Interviewer: The target is a GAF domain-containing protein from Bacillota, possibly just one domain: MGLIRIQKTTQKVADAIAAVLDVDVSIVDEKLYRVAATGRNKNKIGERLPENCAFEMVEKNKEPMYIENPGSIKACSNCSVKGKCDVMSTIGYPIIDSDKLIGVIGIIAFDMRQKERIHKNYKSLLIFLGTLGSLISESLSNLKLTCCASKTY

The starting nanobody, numbered sequentially along the chain: QVQLVETGGGLVQAGGSLRLSCAASGRTIDDYTMAWFRQAPGTEREFVALIFIGGFTRYADSVKGRFVISRDNDKNMAYLQMNSLKSEDTAIYYCGARNAPYITGYTLGRKYAYWGQGTQVTVSS

Structure prediction before any mutation:
Amino acid sequence: MGLIRIQKTTQKVADAIAAVLDVDVSIVDEKLYRVAATGRNKNKIGERLPENCAFEMVEKNKEPMYIENPGSIKACSNCSVKGKCDVMSTIGYPIIDSDKLIGVIGIIAFDMRQKERIHKNYKSLLIFLGTLGSLISESLSNLKLTCCASKTY
Amino acid sequence: QVQLVETGGGLVQAGGSLRLSCAASGRTIDDYTMAWFRQAPGTEREFVALIFIGGFTRYADSVKGRFVISRDNDKNMAYLQMNSLKSEDTAIYYCGARNAPYITGYTLGRKYAYWGQGTQVTVSS
């Protein structure tokens, strides 16, 4: 059962992050399809992320990442959109449900103002994203329990 | 320049518990991911647990449910609580630290920049 089942909740989380922090947000599922987005990537909901992107590394490593300068790192050297990527900075945070990765919350800077906001606040952002990821995970778990609880043995 | 010193190792019977401590000096650990690795004789150093600056934790499958990593940034300490110890947990345990978040505009590939000397944990049956 994937994040698409709680798309409205997931979109509300993305919108709340964007409203408070004035950054672009993308939330993707375990297959790297964009389930929710704000700002520049809003028209890309339902599309898969580029191959070898930063959020794919978050998915594979199952740990948060802050990439201050994406174009200057080796991980971005193999990205399928290298040279066309406008991302100036990003944080990716894994969403874990019962030890299983179910998605990634991404905060994205496309300009210097957003980049500086992320840089100045990255520790607080990591704590905040951890809390929001847990809420998303709990929302999905509650949906699973409701579906299963309706069955009689 | 972070120096790491592990303590709390020793001999313990199977089923018992130990708490490892990692004291950091030189800089605060506020900006670092802290982790524990272990190495038994004849094996490669293996991941045990990590704790990110935001409190996110991850464990090797072999220790899930038995080990708990924690940190106390005010005391500049990381800890590994090891419960329900088994003979296969016998190893030298190393505390490691890396810049967290990783990748600040430097070259890719630095996983853990700082290591302690290690502390021996021996689990007897």

Designer: Every structure and outcome here is a model's prediction rather than a measurement.

Interviewer: Would valine in place of the nanobody's Phe52, with asparagine in place of Thr104, tighten or loosen its grip?

Designer: Tighten it, by prediction, so this becomes the template. In CDR2, Phe52 rests against target Pro64 and Leu126, whereas valine only grazes Pro64. Position 104 in CDR3 stays peripheral, and binder Arg58 loses a hydrogen bond. The contacts don't explain the gain.

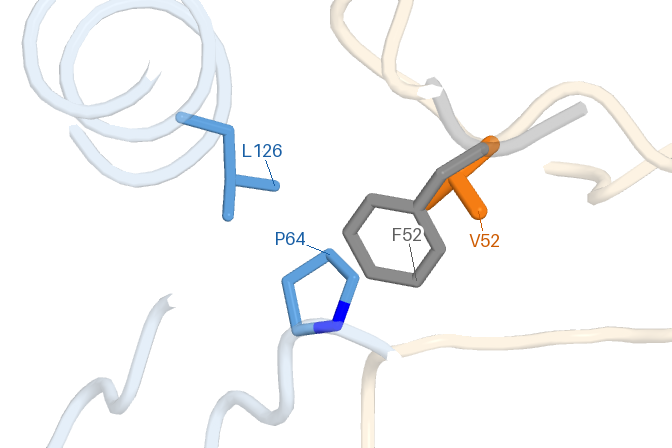
Valine in place of Phe52 near target Pro64 and Leu126, with old side chains gray, new ones orange and target residues blue. These views use one predicted model apiece and draw its polar contacts as dashes; a bond that most other predictions lack is treated as absent in the text.

Interviewer: Would asparagine in place of both Asp31 and Pro101, plus phenylalanine in place of Asn104, beat that template?

Designer: Probably not; it is predicted to fall far short, with no reliable docking. Asp31 in CDR1 pairs with target Lys123, while Pro101 lies against target Met65 and Leu126. Losing either the charge or the rigid ring could be costly.

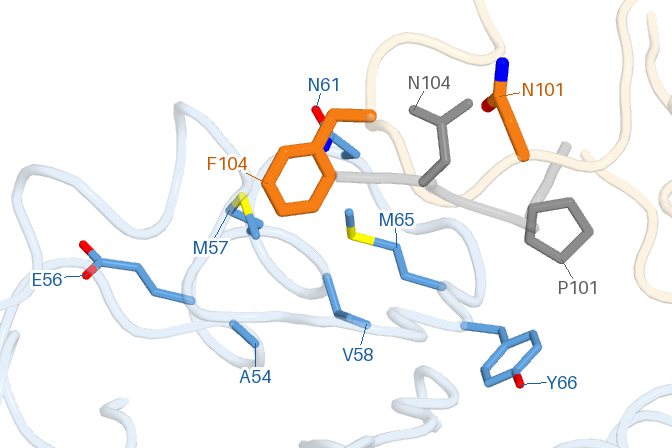
Phenylalanine at 104 and asparagine at 101, overlaid on the template's pose near target Met57, Met65 and Tyr66.

Interviewer: Is the effect of aspartate in place of Gly54 and phenylalanine in place of Ala100 positive, negative or null?

Designer: Positive for predicted affinity, and both are kept. Gly54 hardly reaches the target, but aspartate hydrogen-bonds to target Tyr93 and meets Leu126. Ala100 has no lasting contact, while phenylalanine nestles among target Pro64, Met65, Tyr66, Tyr122 and Leu126. An aromatic ring plausibly suits that hydrophobic patch, though either substitution may contribute.

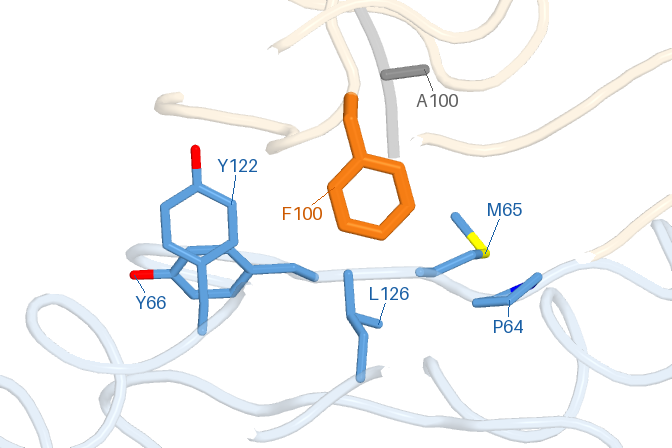
Phenylalanine in place of Ala100 among target Pro64, Met65, Tyr66, Tyr122 and Leu126.

Interviewer: With isoleucine in place of Tyr102 and glycine in place of Asn104, is binding tighter or looser?

Designer: Looser, as modelled, so the template stays. Tyr102 covers target Met65 and Ile67 and makes backbone hydrogen bonds with Tyr66 and Glu68. Isoleucine lies against target Tyr66 and Tyr122 instead, and glycine bonds to target Asn69. Binder residues 101 and 103 take over the pairing with Tyr66, suggesting a less favorable loop alignment.

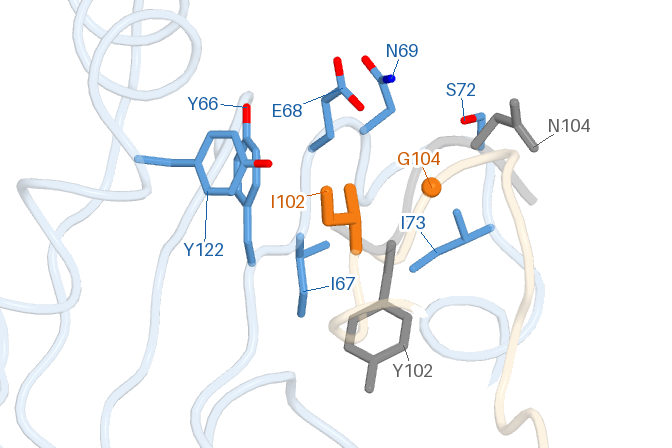
Isoleucine at 102 and glycine at 104 near target Tyr66, Ile67, Glu68 and Asn69.

Interviewer: Does isoleucine in place of Asn104, with aspartate in place of Gly105, make a better or worse binder?

Designer: A far worse one, computationally, with no dependable placement. The original residues merely skim the target around Ile73, so lost contacts explain little.

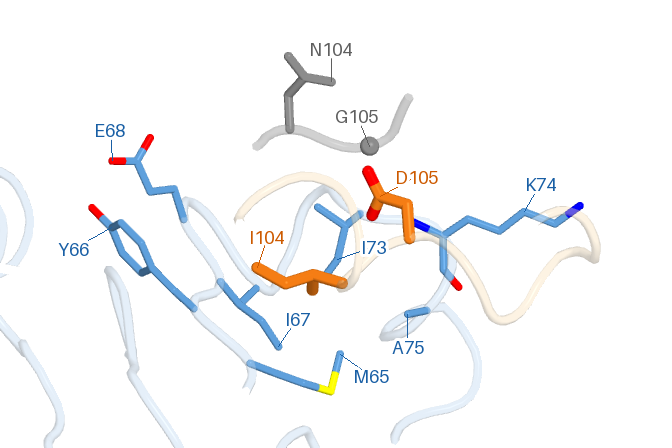
Isoleucine at 104 and aspartate at 105, overlaid on the template's pose near target Ile73 and Lys74.

Interviewer: Is aspartate in place of both Gly105 and Ala113 harmful or helpful?

Designer: Very helpful, the predictions say, and this is the new template. Asp105 only brushes target Ser72, and position 113 makes no stable contact before or after, so the interface offers no clear reason. Since Asp105 is tolerated here, Ile104 is the likelier culprit in the previous variant.

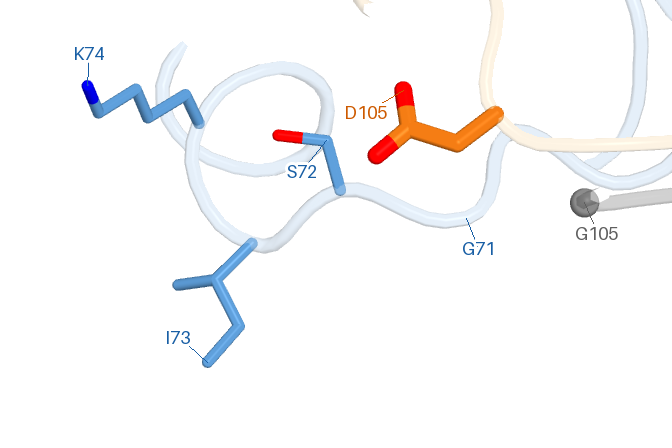
Aspartate in place of Gly105 near target Ser72, Ile73 and Lys74.

Interviewer: Would threonine in place of Leu50 and histidine in place of Phe56 tighten or loosen the grip?

Designer: Loosen it greatly, by prediction, leaving the binding position uncertain. Leu50 just reaches target Glu63, but Phe56 sits among target Lys62, Glu63, Pro64, Tyr93, Pro94 and Ile96. A smaller, more polar ring may fill that site poorly.

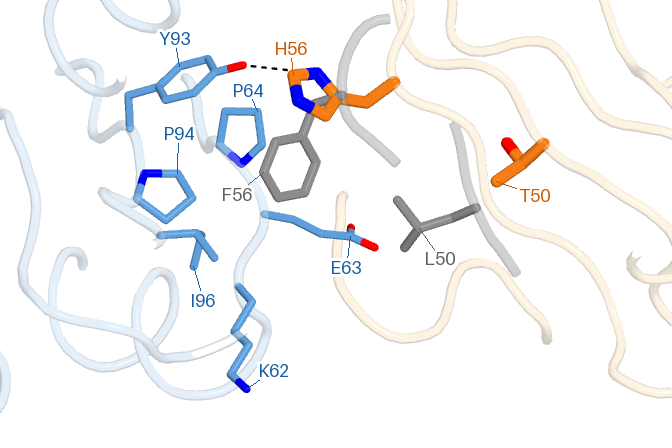
Histidine at 56 and threonine at 50 near target Glu63, Pro64, Tyr93 and Ile96.

Interviewer: Would tryptophan in place of Arg58, with isoleucine in place of both Phe100 and Tyr106, beat the template?

Designer: It is expected to fall far short, and no convincing complex emerges. Arg58 hydrogen-bonds to the target backbone at Asn61 and Lys62, Phe100 fills its hydrophobic patch, and Tyr106 lies against target Met57, Ile67 and Ala75. Three anchors change together, so none can be singled out.

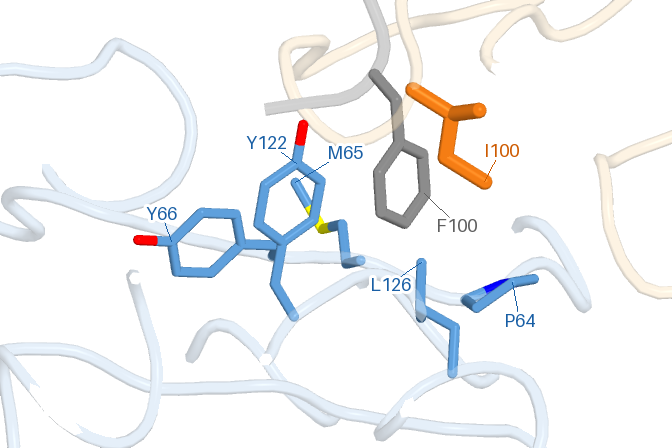
Isoleucine in place of Phe100 near target Pro64, Tyr66, Tyr122 and Leu126.

Interviewer: What effect do histidine in place of Arg58 and lysine in place of Arg98 have?

Designer: A strongly negative predicted effect, without a trustworthy pose. Histidine probably cannot match Arg58's reach to the target backbone. Arg98 forms a salt bridge with target Glu63, and lysine keeps the charge but lacks arginine's forked hydrogen-bonding tip.

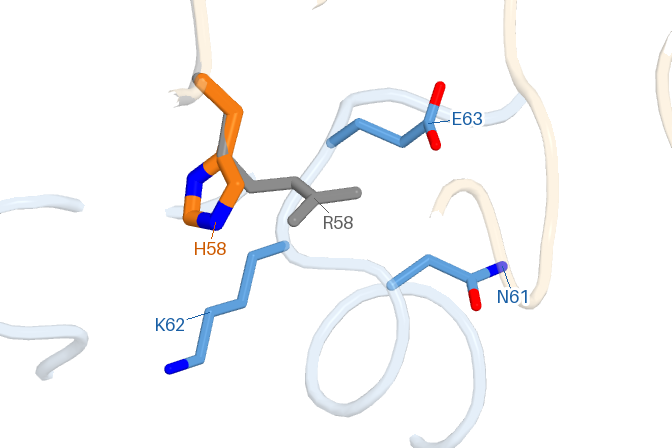
Histidine in place of Arg58, overlaid on the template's pose near target Asn61, Lys62 and Glu63.

Interviewer: Is binding tighter or looser with alanine in place of Thr33 and tryptophan in place of Tyr106?

Designer: Much looser in the model, which cannot place it reliably. Thr33 only skims target Glu63. Tryptophan may be too bulky for Tyr106's berth beside target Met57 and Ile67, although alanine could also disturb CDR1.

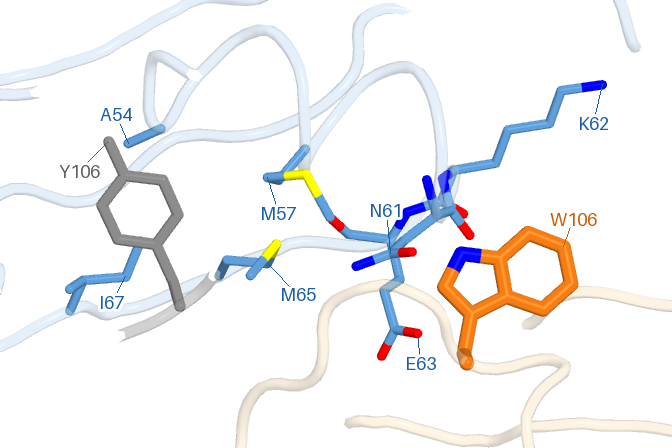
Tryptophan in place of Tyr106, overlaid on the template's pose near target Ala54, Met57 and Ile67.

Interviewer: Does tyrosine in place of Asp31, with leucine in place of Phe56, make a better or worse binder?

Designer: A much worse predicted binder, with no settled orientation. Asp31 hydrogen-bonds to target Tyr122 and pairs with Lys123, and tyrosine lacks its charge. Leucine keeps position 56 hydrophobic but gives up the broad, flat ring. Either loss could matter.

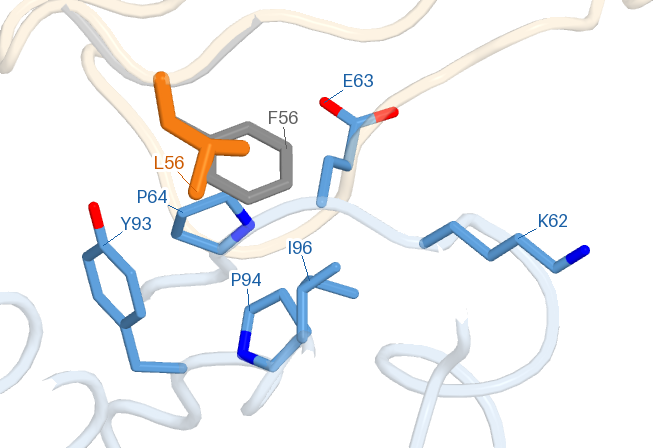
Leucine in place of Phe56, overlaid on the template's pose near target Pro64, Tyr93 and Pro94.

Interviewer: Are tyrosine in place of Pro101, phenylalanine in place of Tyr102 and methionine in place of Thr107 harmful or helpful?

Designer: Very harmful together, by prediction, and the docking is unresolved. Thr107 has no regular target partner. Pro101 rests against target Tyr66 and Tyr122, and replacing it may unsettle the neighboring backbone bonds from position 102.

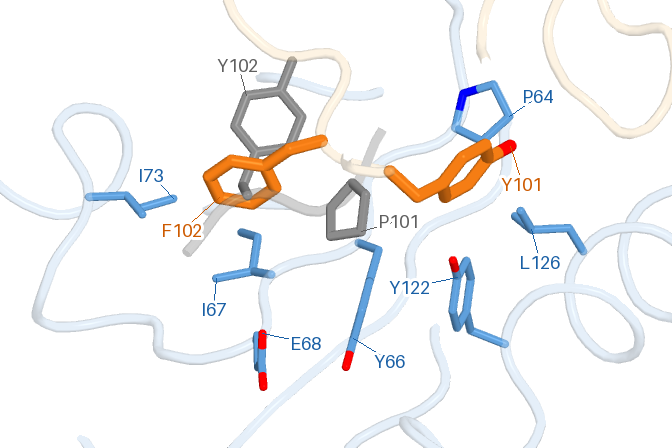
Phenylalanine at 102 and tyrosine at 101 near target Tyr66, Ile67 and Tyr122.

Interviewer: Would glutamate in place of Asp30 and asparagine in place of Phe100 tighten or loosen the grip?

Designer: Loosen it sharply, as computed, with no credible pose. Asp30 is only at the edge of target Lys123, and glutamate preserves its charge. The likelier problem is a small polar amide in Phe100's hydrophobic patch.

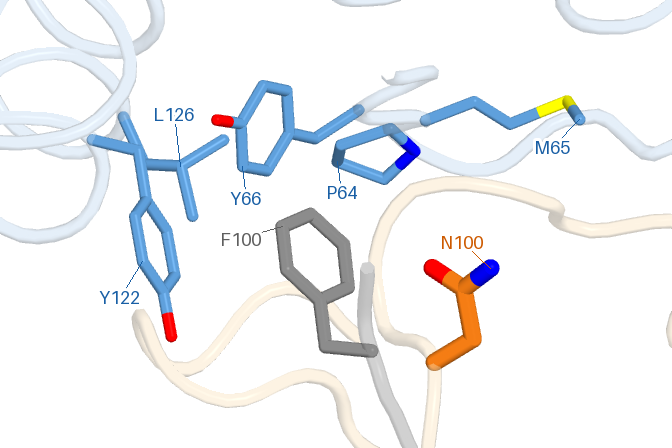
Asparagine in place of Phe100, overlaid on the template's pose near target Pro64, Tyr66 and Leu126.

Interviewer: Would threonine in place of Phe56 and arginine in place of Tyr102 beat the template?

Designer: Probably not; predicted binding falls far short and the placement is doubtful. Threonine seems too small for Phe56's site, and arginine would put a charge beside hydrophobic target Met65 and Ile67.

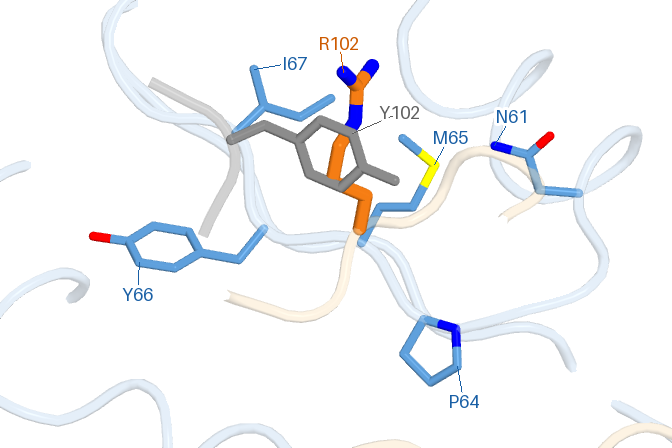
Arginine in place of Tyr102, overlaid on the template's pose near target Met65, Tyr66 and Ile67.

Interviewer: What is the effect of serine in place of Asp54, aspartate in place of Asn99 and glycine in place of Asp105?

Designer: Strongly negative for modelled affinity. Serine keeps the hydrogen bond to target Tyr93, position 99 stays out of contact, and 105 remains peripheral. Yet binder Tyr102 loses target Met65 and Ile67, and Pro101 loses target Tyr122, hinting that CDR3 shifts.

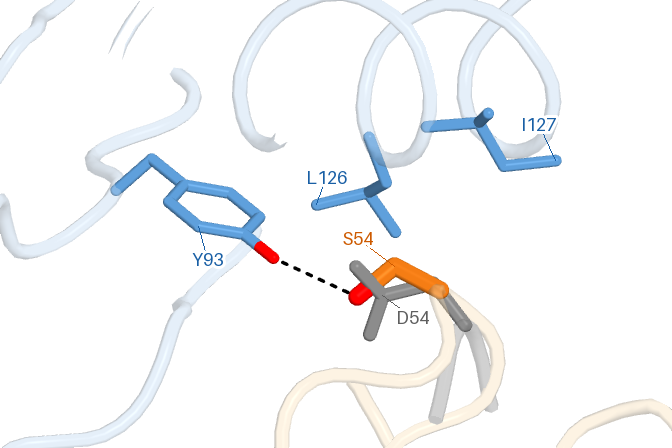
Serine in place of Asp54 near target Tyr93, Leu126 and Ile127.

Interviewer: With phenylalanine in place of Tyr102, lysine in place of Ile103 and leucine in place of Arg110, is binding tighter or looser?

Designer: Tighter, by prediction, and all three are kept. Phe102 retains the backbone bonds and target Ile67, so it probably wasn't what sank the Tyr101 variant. Ile103 only grazes target Glu68, whereas lysine forms a salt bridge with it. Arg110 has no stable contact, but leucine settles against target Asn61, Glu63 and Met65. Either new interaction could help.

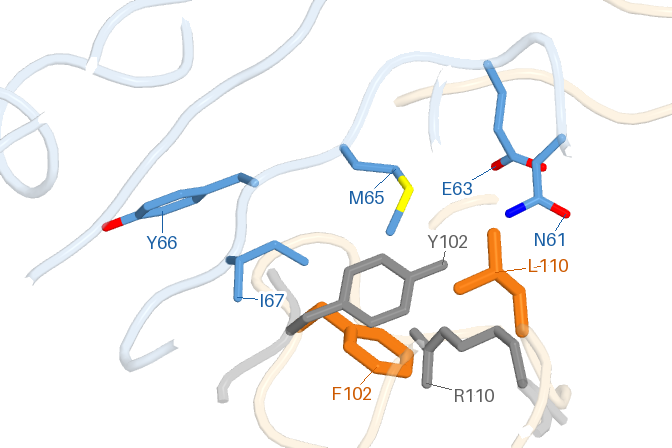
Phenylalanine at 102 and leucine at 110 near target Asn61, Glu63, Met65 and Ile67.

Interviewer: Which design comes out best overall?

Designer: That one, predicted to bind far better than the start. It carries Val52, Asp54, Phe100, Phe102, Lys103, Asn104, Asp105, Leu110 and Asp113: QVQLVETGGGLVQAGGSLRLSCAASGRTIDDYTMAWFRQAPGTEREFVALIVIDGFTRYADSVKGRFVISRDNDKNMAYLQMNSLKSEDTAIYYCGARNFPFKNDYTLGLKYDYWGQGTQVTVSS

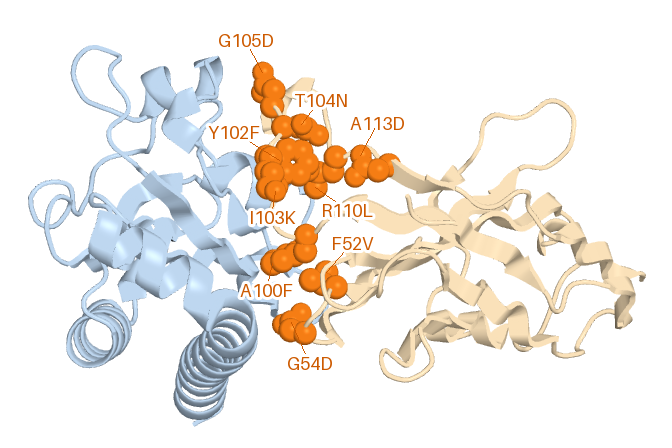
The final complex, target pale blue and nanobody pale orange, with side chains that differ from the start as orange spheres.

Interviewer: What does this target want from a binder?

Designer: The predictions favor phenylalanine at binder positions 56 and 100, on either side of target Pro64, and tyrosine at 106 against target Met57 and Ile67. They favor proline at 101 and an aromatic residue at 102, whose backbone pairs with target Tyr66 and Glu68, with Leu110 covering target Met65.

Around that core, they favor complementary polar groups from the binder: Asp31 for Lys123, Asp54 for Tyr93, Arg58 and Arg98 for Glu63, and Lys103 for Glu68. Asp105 and Asp113 are worth keeping, though their benefit is unexplained.

The models argue against shrinking the aromatic anchors, enlarging Tyr106, replacing Pro101 or the two arginines, and putting bulky hydrophobic residues at 104. Because the substitutions always come in groups, each single-position preference remains an inference.